# Side-chain choices in a minibinder against mannitol-specific enzyme IIA

The target was the mannitol-specific phosphotransferase enzyme IIA component from Mycoplasmatota, possibly one domain of the full protein.

The site combined a helical surface, carrying glycines and nonpolar side chains, with neighbouring loops and several charged residues. The binder was a helical protein of 68 residues that met this site mainly through its first two helices.

Target sequence: MIKNYLNTNNILIGVDIKNKNDAFNKVFECLKKQNAIEDKYLNSMIERDKNSSVAIGNFIAIAHGTVETKDLIKKDAMCILVLKNPIDWDGNEVKVVLGLALSGDKTMDVIGNIGVAFSDEEEVKNFYYKNDLTSNEVLKWLVAHDE

Starting binder: SRRRRERRRYRAAEFRFLRSARRIVRRAHAKGKHGGSEYIRRLYNQIALYFDDPDVPAELWEVLEAAP

Predicted starting complex, target first:
Amino acid sequence: MIKNYLNTNNILIGVDIKNKNDAFNKVFECLKKQNAIEDKYLNSMIERDKNSSVAIGNFIAIAHGTVETKDLIKKDAMCILVLKNPIDWDGNEVKVVLGLALSGDKTMDVIGNIGVAFSDEEEVKNFYYKNDLTSNEVLKWLVAHDE
Amino acid sequence: SRRRRERRRYRAAEFRFLRSARRIVRRAHAKGKHGGSEYIRRLYNQIALYFDDPDVPAELWEVLEAAP
């Protein structure tokens, strides 16, 4: 249930960044503002991405930390960045960055749910590349695609 | 024990992931599309490090074979 962790305050629209490092910093800021993570979680997410890219296609990247650093998570939280312009992330075009601070079993569940919700590449592009997209529209879209 | 309960939760989450993978294939096929095997493989790679055994589960191979 992706919607359990999201509201219009942690869905950011029109985020103007240039590369994946900027994306990790923005995710960190959002999760830190929610008091969800320790400072070292930023480096944990960067290290996780080095093992195998967190950009999985269909215009999304799923920023999350390593298994070994689960103790850096103080409470369950998410954020979503809908980028102003897409960026290149290890050869994948990314328009949406989903940030996670969750326990291991919840991380697996949420990644599965994200996978289902974003599984139609054309639908994702048509919706997330729209001009004037709002956080409330994204929230409603996620609810409609949530199990 | 805490370790035993954690392993049970992870096995349960793995089972739910397989259901999600099957749903991805089913939805693609309902639209006359391929099953998204590359996307599912990349999705699995996001959680593979949570498993005690890094080998791809046999059930996931079945899902990938059903997706072109």

All structures and binding outcomes described here were computed, and none was measured. Each mutant was compared with the template, the best binder up to that point.

## Phenylalanine 17 to alanine, glutamine 46 to arginine

This mutant was far less likely to bind, by the model. In helix 1, Ala17 lost the ring's contact with target Gly112. In helix 2, Gln46 had hydrogen-bonded to the target's Ser53 backbone and touched its Ile56, His64 and Ile111. Arg46 still touched Ile56 but bonded to the backbone of target Ala55 instead, and the binder shifted. Either mutation could have been responsible.

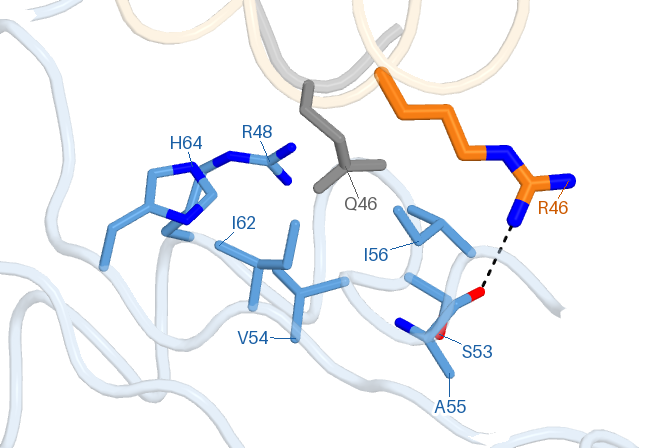
Glutamine 46 (gray) to arginine (orange), with target residues in blue, including Ser53, Ala55 and Ile56. Throughout, dashed lines are the polar contacts of just the one model drawn; only those that persist from model to model count as bonds in the text.

## Tyrosine 10 to leucine, leucine 43 to alanine

Predicted affinity decreased sharply. Tyr10, in helix 1, had covered target Gly104, Asp105 and Met108, whereas leucine found no lasting partner. In helix 2, Leu43 had rested against target Ile56, Ile111 and Gly115, but alanine only grazed the isoleucines. Both smaller side chains probably buried less surface.

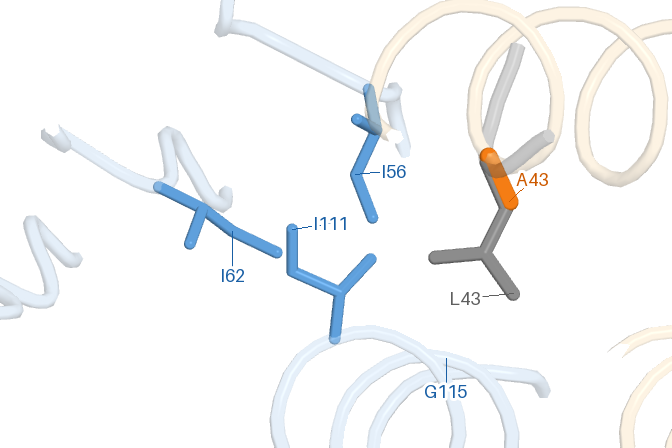
Leucine 43 to alanine, near target Ile56, Ile111 and Gly115.

## Glutamate 14 to leucine

This mutation was expected to help, and it entered the template. Neither side chain at this helix 1 position touched the target consistently, so direct contacts did not explain the gain. Removing a negative charge may have suited the acidic target helix, or leucine may have steadied the binder's fold.

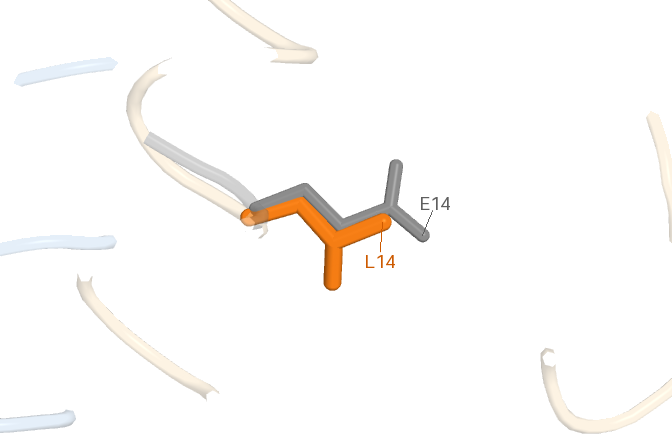
Glutamate 14 to leucine, with no target residue close enough to draw.

## Tyrosine 10 to phenylalanine, lysine 33 to glutamate

The pair was predicted to destabilize the complex. Phe10 kept the tyrosine's packing partners. The binder's loop residue Lys33, however, had formed salt bridges with target Asp120 and Glu122, and glutamate put a like charge beside Asp120. Charge reversal was the likelier cause.

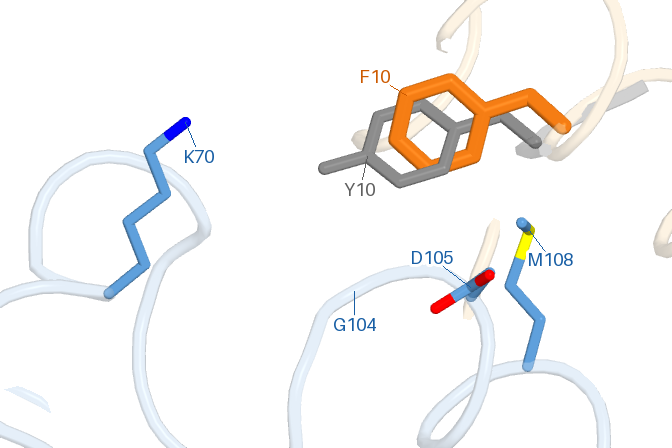
Tyrosine 10 to phenylalanine, beside target Gly104, Asp105 and Met108.

## Isoleucine 24 to valine, tyrosine 50 to arginine

The result was expected to be a weaker binder. Val24, in helix 1, retained target Val116 and Ser119 but no longer reached Gly115. In helix 2, Arg50 kept target Val67 and gained Thr107 and a hydrogen bond to the Gly65 backbone, while giving up Gly104 and Met108. The new contacts apparently did not repay the lost packing.

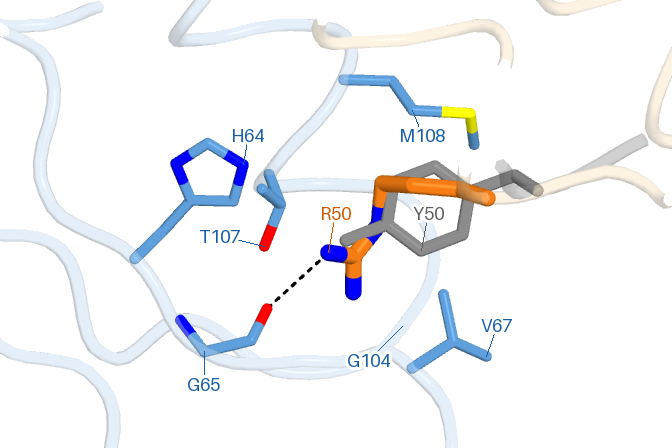
Tyrosine 50 to arginine, with target Gly65, Val67 and Met108.

## Serine 20 to methionine, glutamine 46 to threonine

These mutations lowered predicted affinity. Met20, in helix 1, added target Val116 to the serine's contact with Gly112. The shorter Thr46 still touched target Ile111 but lost Ile56 and the hydrogen bond to the Ser53 backbone, which may have outweighed that addition.

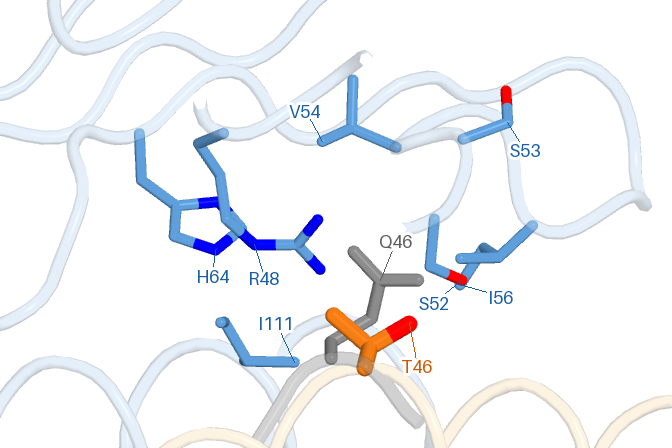
Glutamine 46 to threonine, with target Ser53, Ile56 and Ile111.

## Serine 20 to phenylalanine, isoleucine 47 to leucine

By the model, binding became much less likely. Phe20 spread beyond target Gly112 onto Asp109, Asn113 and Val116, while Leu47, in helix 2, kept the isoleucine's partners, target Met108 and Ile111. These contacts offered no clear explanation, although a bulky ring or altered branching could have disturbed the fit.

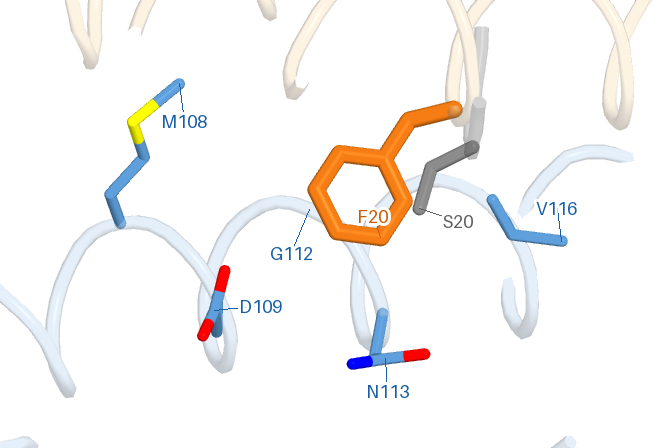
Serine 20 to phenylalanine, facing target Asp109, Gly112, Asn113 and Val116.

## Arginine 23 to histidine, leucine 43 to valine

This combination was expected to hurt considerably. Arg23, in helix 1, had lain against target Val116 and formed a salt bridge with Glu147; the shorter, mostly neutral histidine did neither. Val43 retained target Gly115 but lost Ile56. Both replacements seemed to lack reach.

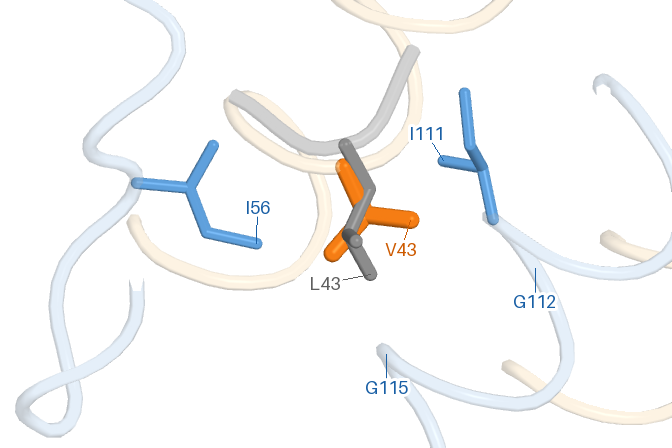
Leucine 43 to valine, near target Ile56, Ile111 and Gly115.

## Alanine 13 to tyrosine, phenylalanine 17 to asparagine

A much weaker binder was expected. Ala13, in helix 1, had sat against target Asp105 and Met108, whereas tyrosine hydrogen-bonded to the backbones of target Met108 and Gly112. Asn17 hardly reached that glycine, and binder Tyr10 lost target Asp105 and Met108. The added bulk may have unseated this end of the helix.

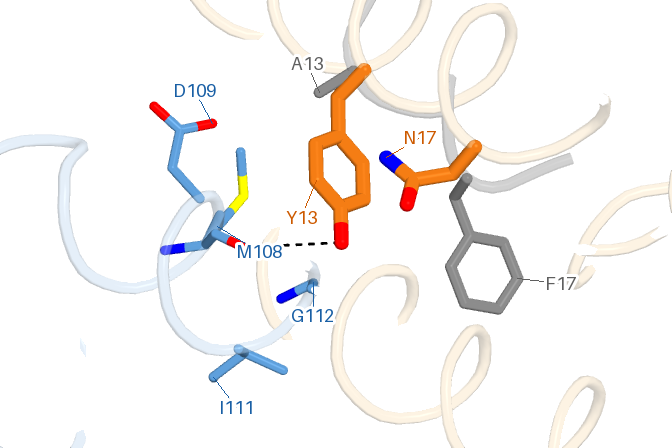
Alanine 13 to tyrosine and phenylalanine 17 to asparagine, near target Met108 and Gly112, with the old binder overlaid on the new pose.

## Leucine 49 to aspartate, tryptophan 61 to glutamate

Predicted affinity increased, and both mutations were carried forward. In helix 2, Leu49 had leaned on target Arg48, and aspartate turned that contact into a salt bridge. Position 61, in helix 3, had no stable target contact before or after. The charge pair plausibly contributed, but its effect was not isolated.

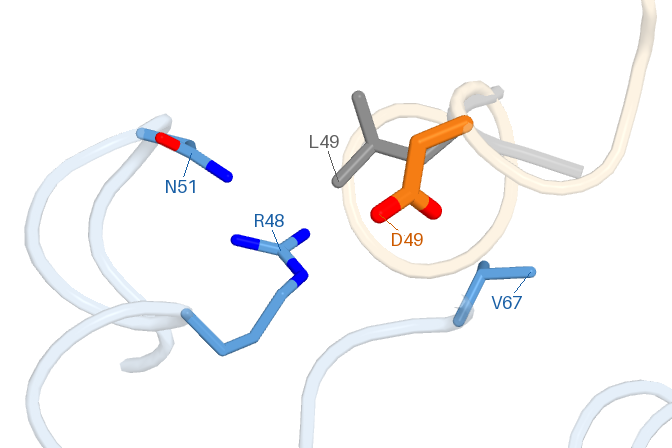
Leucine 49 to aspartate, with target Arg48, Asn51 and Val67.

## Alanine 13 to tyrosine, leucine 43 to phenylalanine

Together these were predicted to destabilize the complex greatly. Tyr13 added target Lys106 to the alanine's contacts, and Phe43 added target Ile56 and Ile62 to the leucine's. Meanwhile, binder Tyr10 lost target Gly104, and binder Ile24 lost target Gly115. The larger rings perhaps propped the surfaces apart.

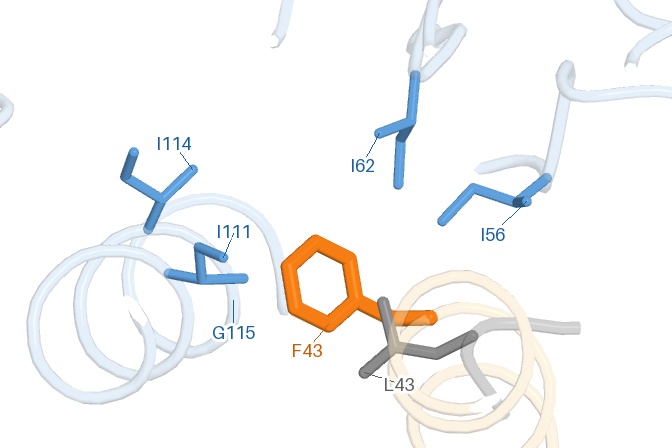
Leucine 43 to phenylalanine, among target Ile56, Ile62, Ile111 and Gly115.

## Arginine 16 to threonine, serine 20 to threonine

The model rated this mutant less likely to bind. Thr20 touched target Gly112 just as serine had. Thr16, also in helix 1, could not replace the arginine's salt bridge to target Asp109, which was the more evident loss.

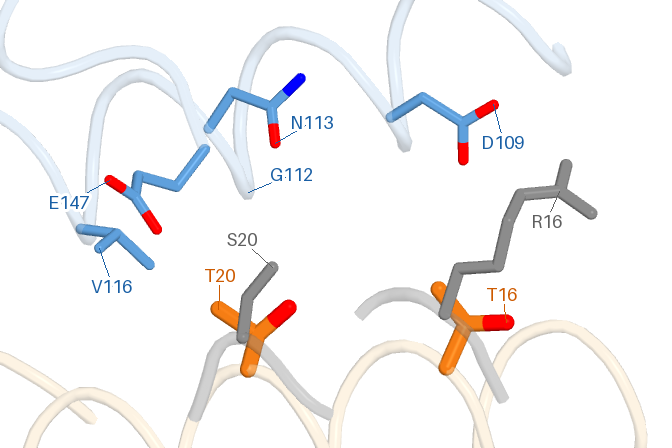
Arginine 16 and serine 20, each mutated to threonine, opposite target Asp109 and Gly112.

## Glycine 36 to methionine, phenylalanine 51 to valine

This mutant was expected to be a stronger binder and became the template. Met36, in helix 2, reached target Ser119, where glycine had made no steady contact. The loop residue Val51 gave up the ring's contact with target Met108, which binder Leu14 now touched. New packing or a steadier helix 2 could have explained the gain, though neither mutation was tested alone.

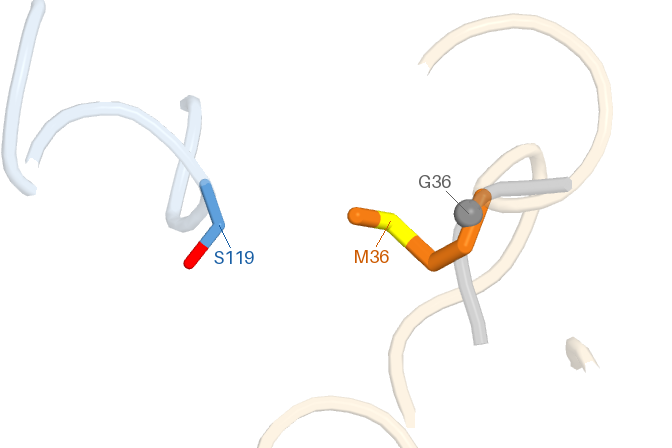
Glycine 36 to methionine, beside target Ser119.

## Glutamine 46 to phenylalanine

On its own, this mutation decreased predicted affinity. The ring kept target Ile56, His64 and Ile111 and added Val54 and Ile62, but the hydrogen bonds to target Ser53 and His64 disappeared. Arginine and threonine had also lost the Ser53 bond, suggesting that it mattered more than extra nonpolar contact.

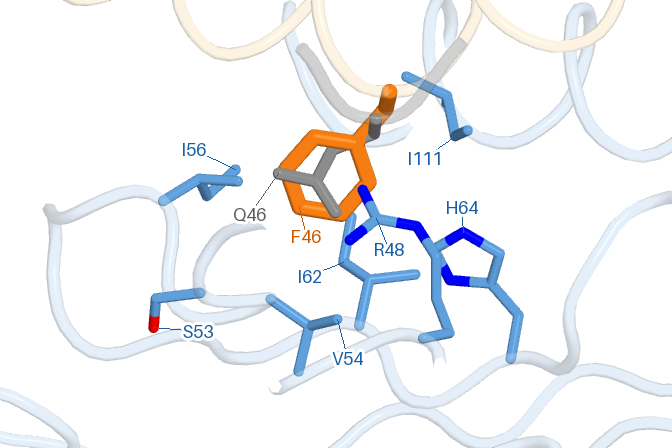
Glutamine 46 to phenylalanine, with target Ser53, Val54, Ile62 and His64.

## Isoleucine 47 to tyrosine, tyrosine 50 to leucine

The complex was predicted to be far less stable. Tyr47 kept target Met108 and Ile111 and added a hydrogen bond to the Met108 backbone. Leu50 retained target Val67 and Met108 but lost Gly104, as did binder Tyr10. Crowding at position 47 and removal of the flat ring at 50 were both possible causes.

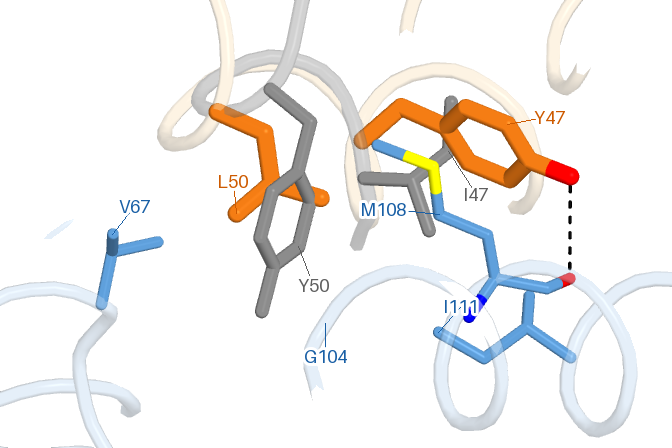
Isoleucine 47 to tyrosine and tyrosine 50 to leucine, with target Val67, Gly104, Met108 and Ile111.

## Leucine 43 to tyrosine, aspartate 49 to serine

These mutations were expected to hurt. Tyr43 touched target Ile111 and Gly115, as leucine had. In this template Asp49 no longer formed its salt bridge and, like serine, only brushed the target. Binder Lys33 lost its pairing with target Glu122, but contacts at the mutated positions explained little.

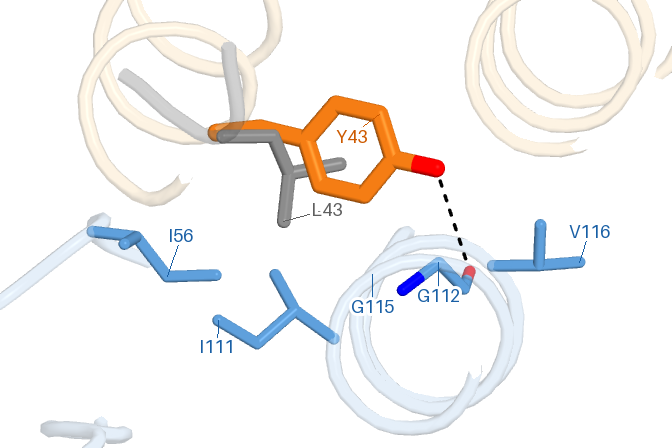
Leucine 43 to tyrosine, near target Ile56, Ile111 and Gly115.

## The best design and the target's preferences

The best design carried glutamate 14 to leucine, glycine 36 to methionine, leucine 49 to aspartate, phenylalanine 51 to valine and tryptophan 61 to glutamate. It was expected to be a far stronger binder than the starting design, and its interface was modelled with confidence.

Its sequence: SRRRRERRRYRAALFRFLRSARRIVRRAHAKGKHGMSEYIRRLYNQIADYVDDPDVPAELEEVLEAAP

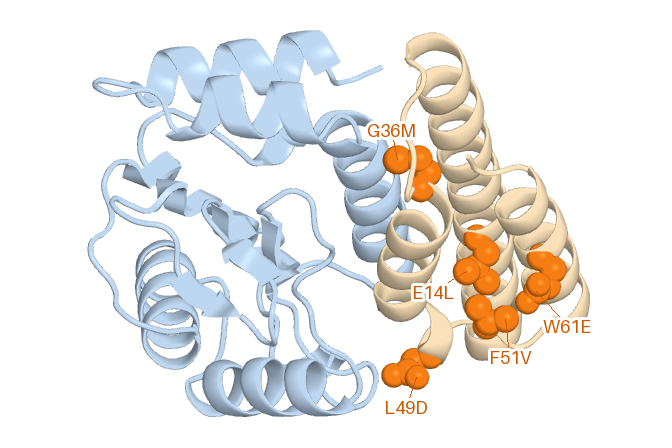
The whole complex, with the target pale blue, the binder pale orange and side chains that differ from the start as orange spheres.

The predictions favored a close nonpolar fit to the target helix from Gly104 to Ser119. On the binder, this meant aromatic rings at 10, 17 and 50, aliphatic Ile24, Leu43 and Ile47, and small residues at 13 and 20. Binder Tyr39 and Arg42 also lay against target Ile56 but were never varied.

Among polar contacts, they favored Gln46 for its hydrogen bond to the target backbone, and positive charges at binder positions 16, 23 and 33, opposite the target's acidic residues. Leucine was preferred to glutamate at 14, while Met36 with Val51, and Asp49 with Glu61, were favored as pairs.

The predictions argued against extra bulk at binder positions 13, 20 and 47, smaller or aromatic replacements for Leu43, a negative charge at 33, and trading the hydrogen bonds of Gln46 for more packing. Only positions 14 and 46 were mutated alone, so the other preferences remained inferences from paired mutations.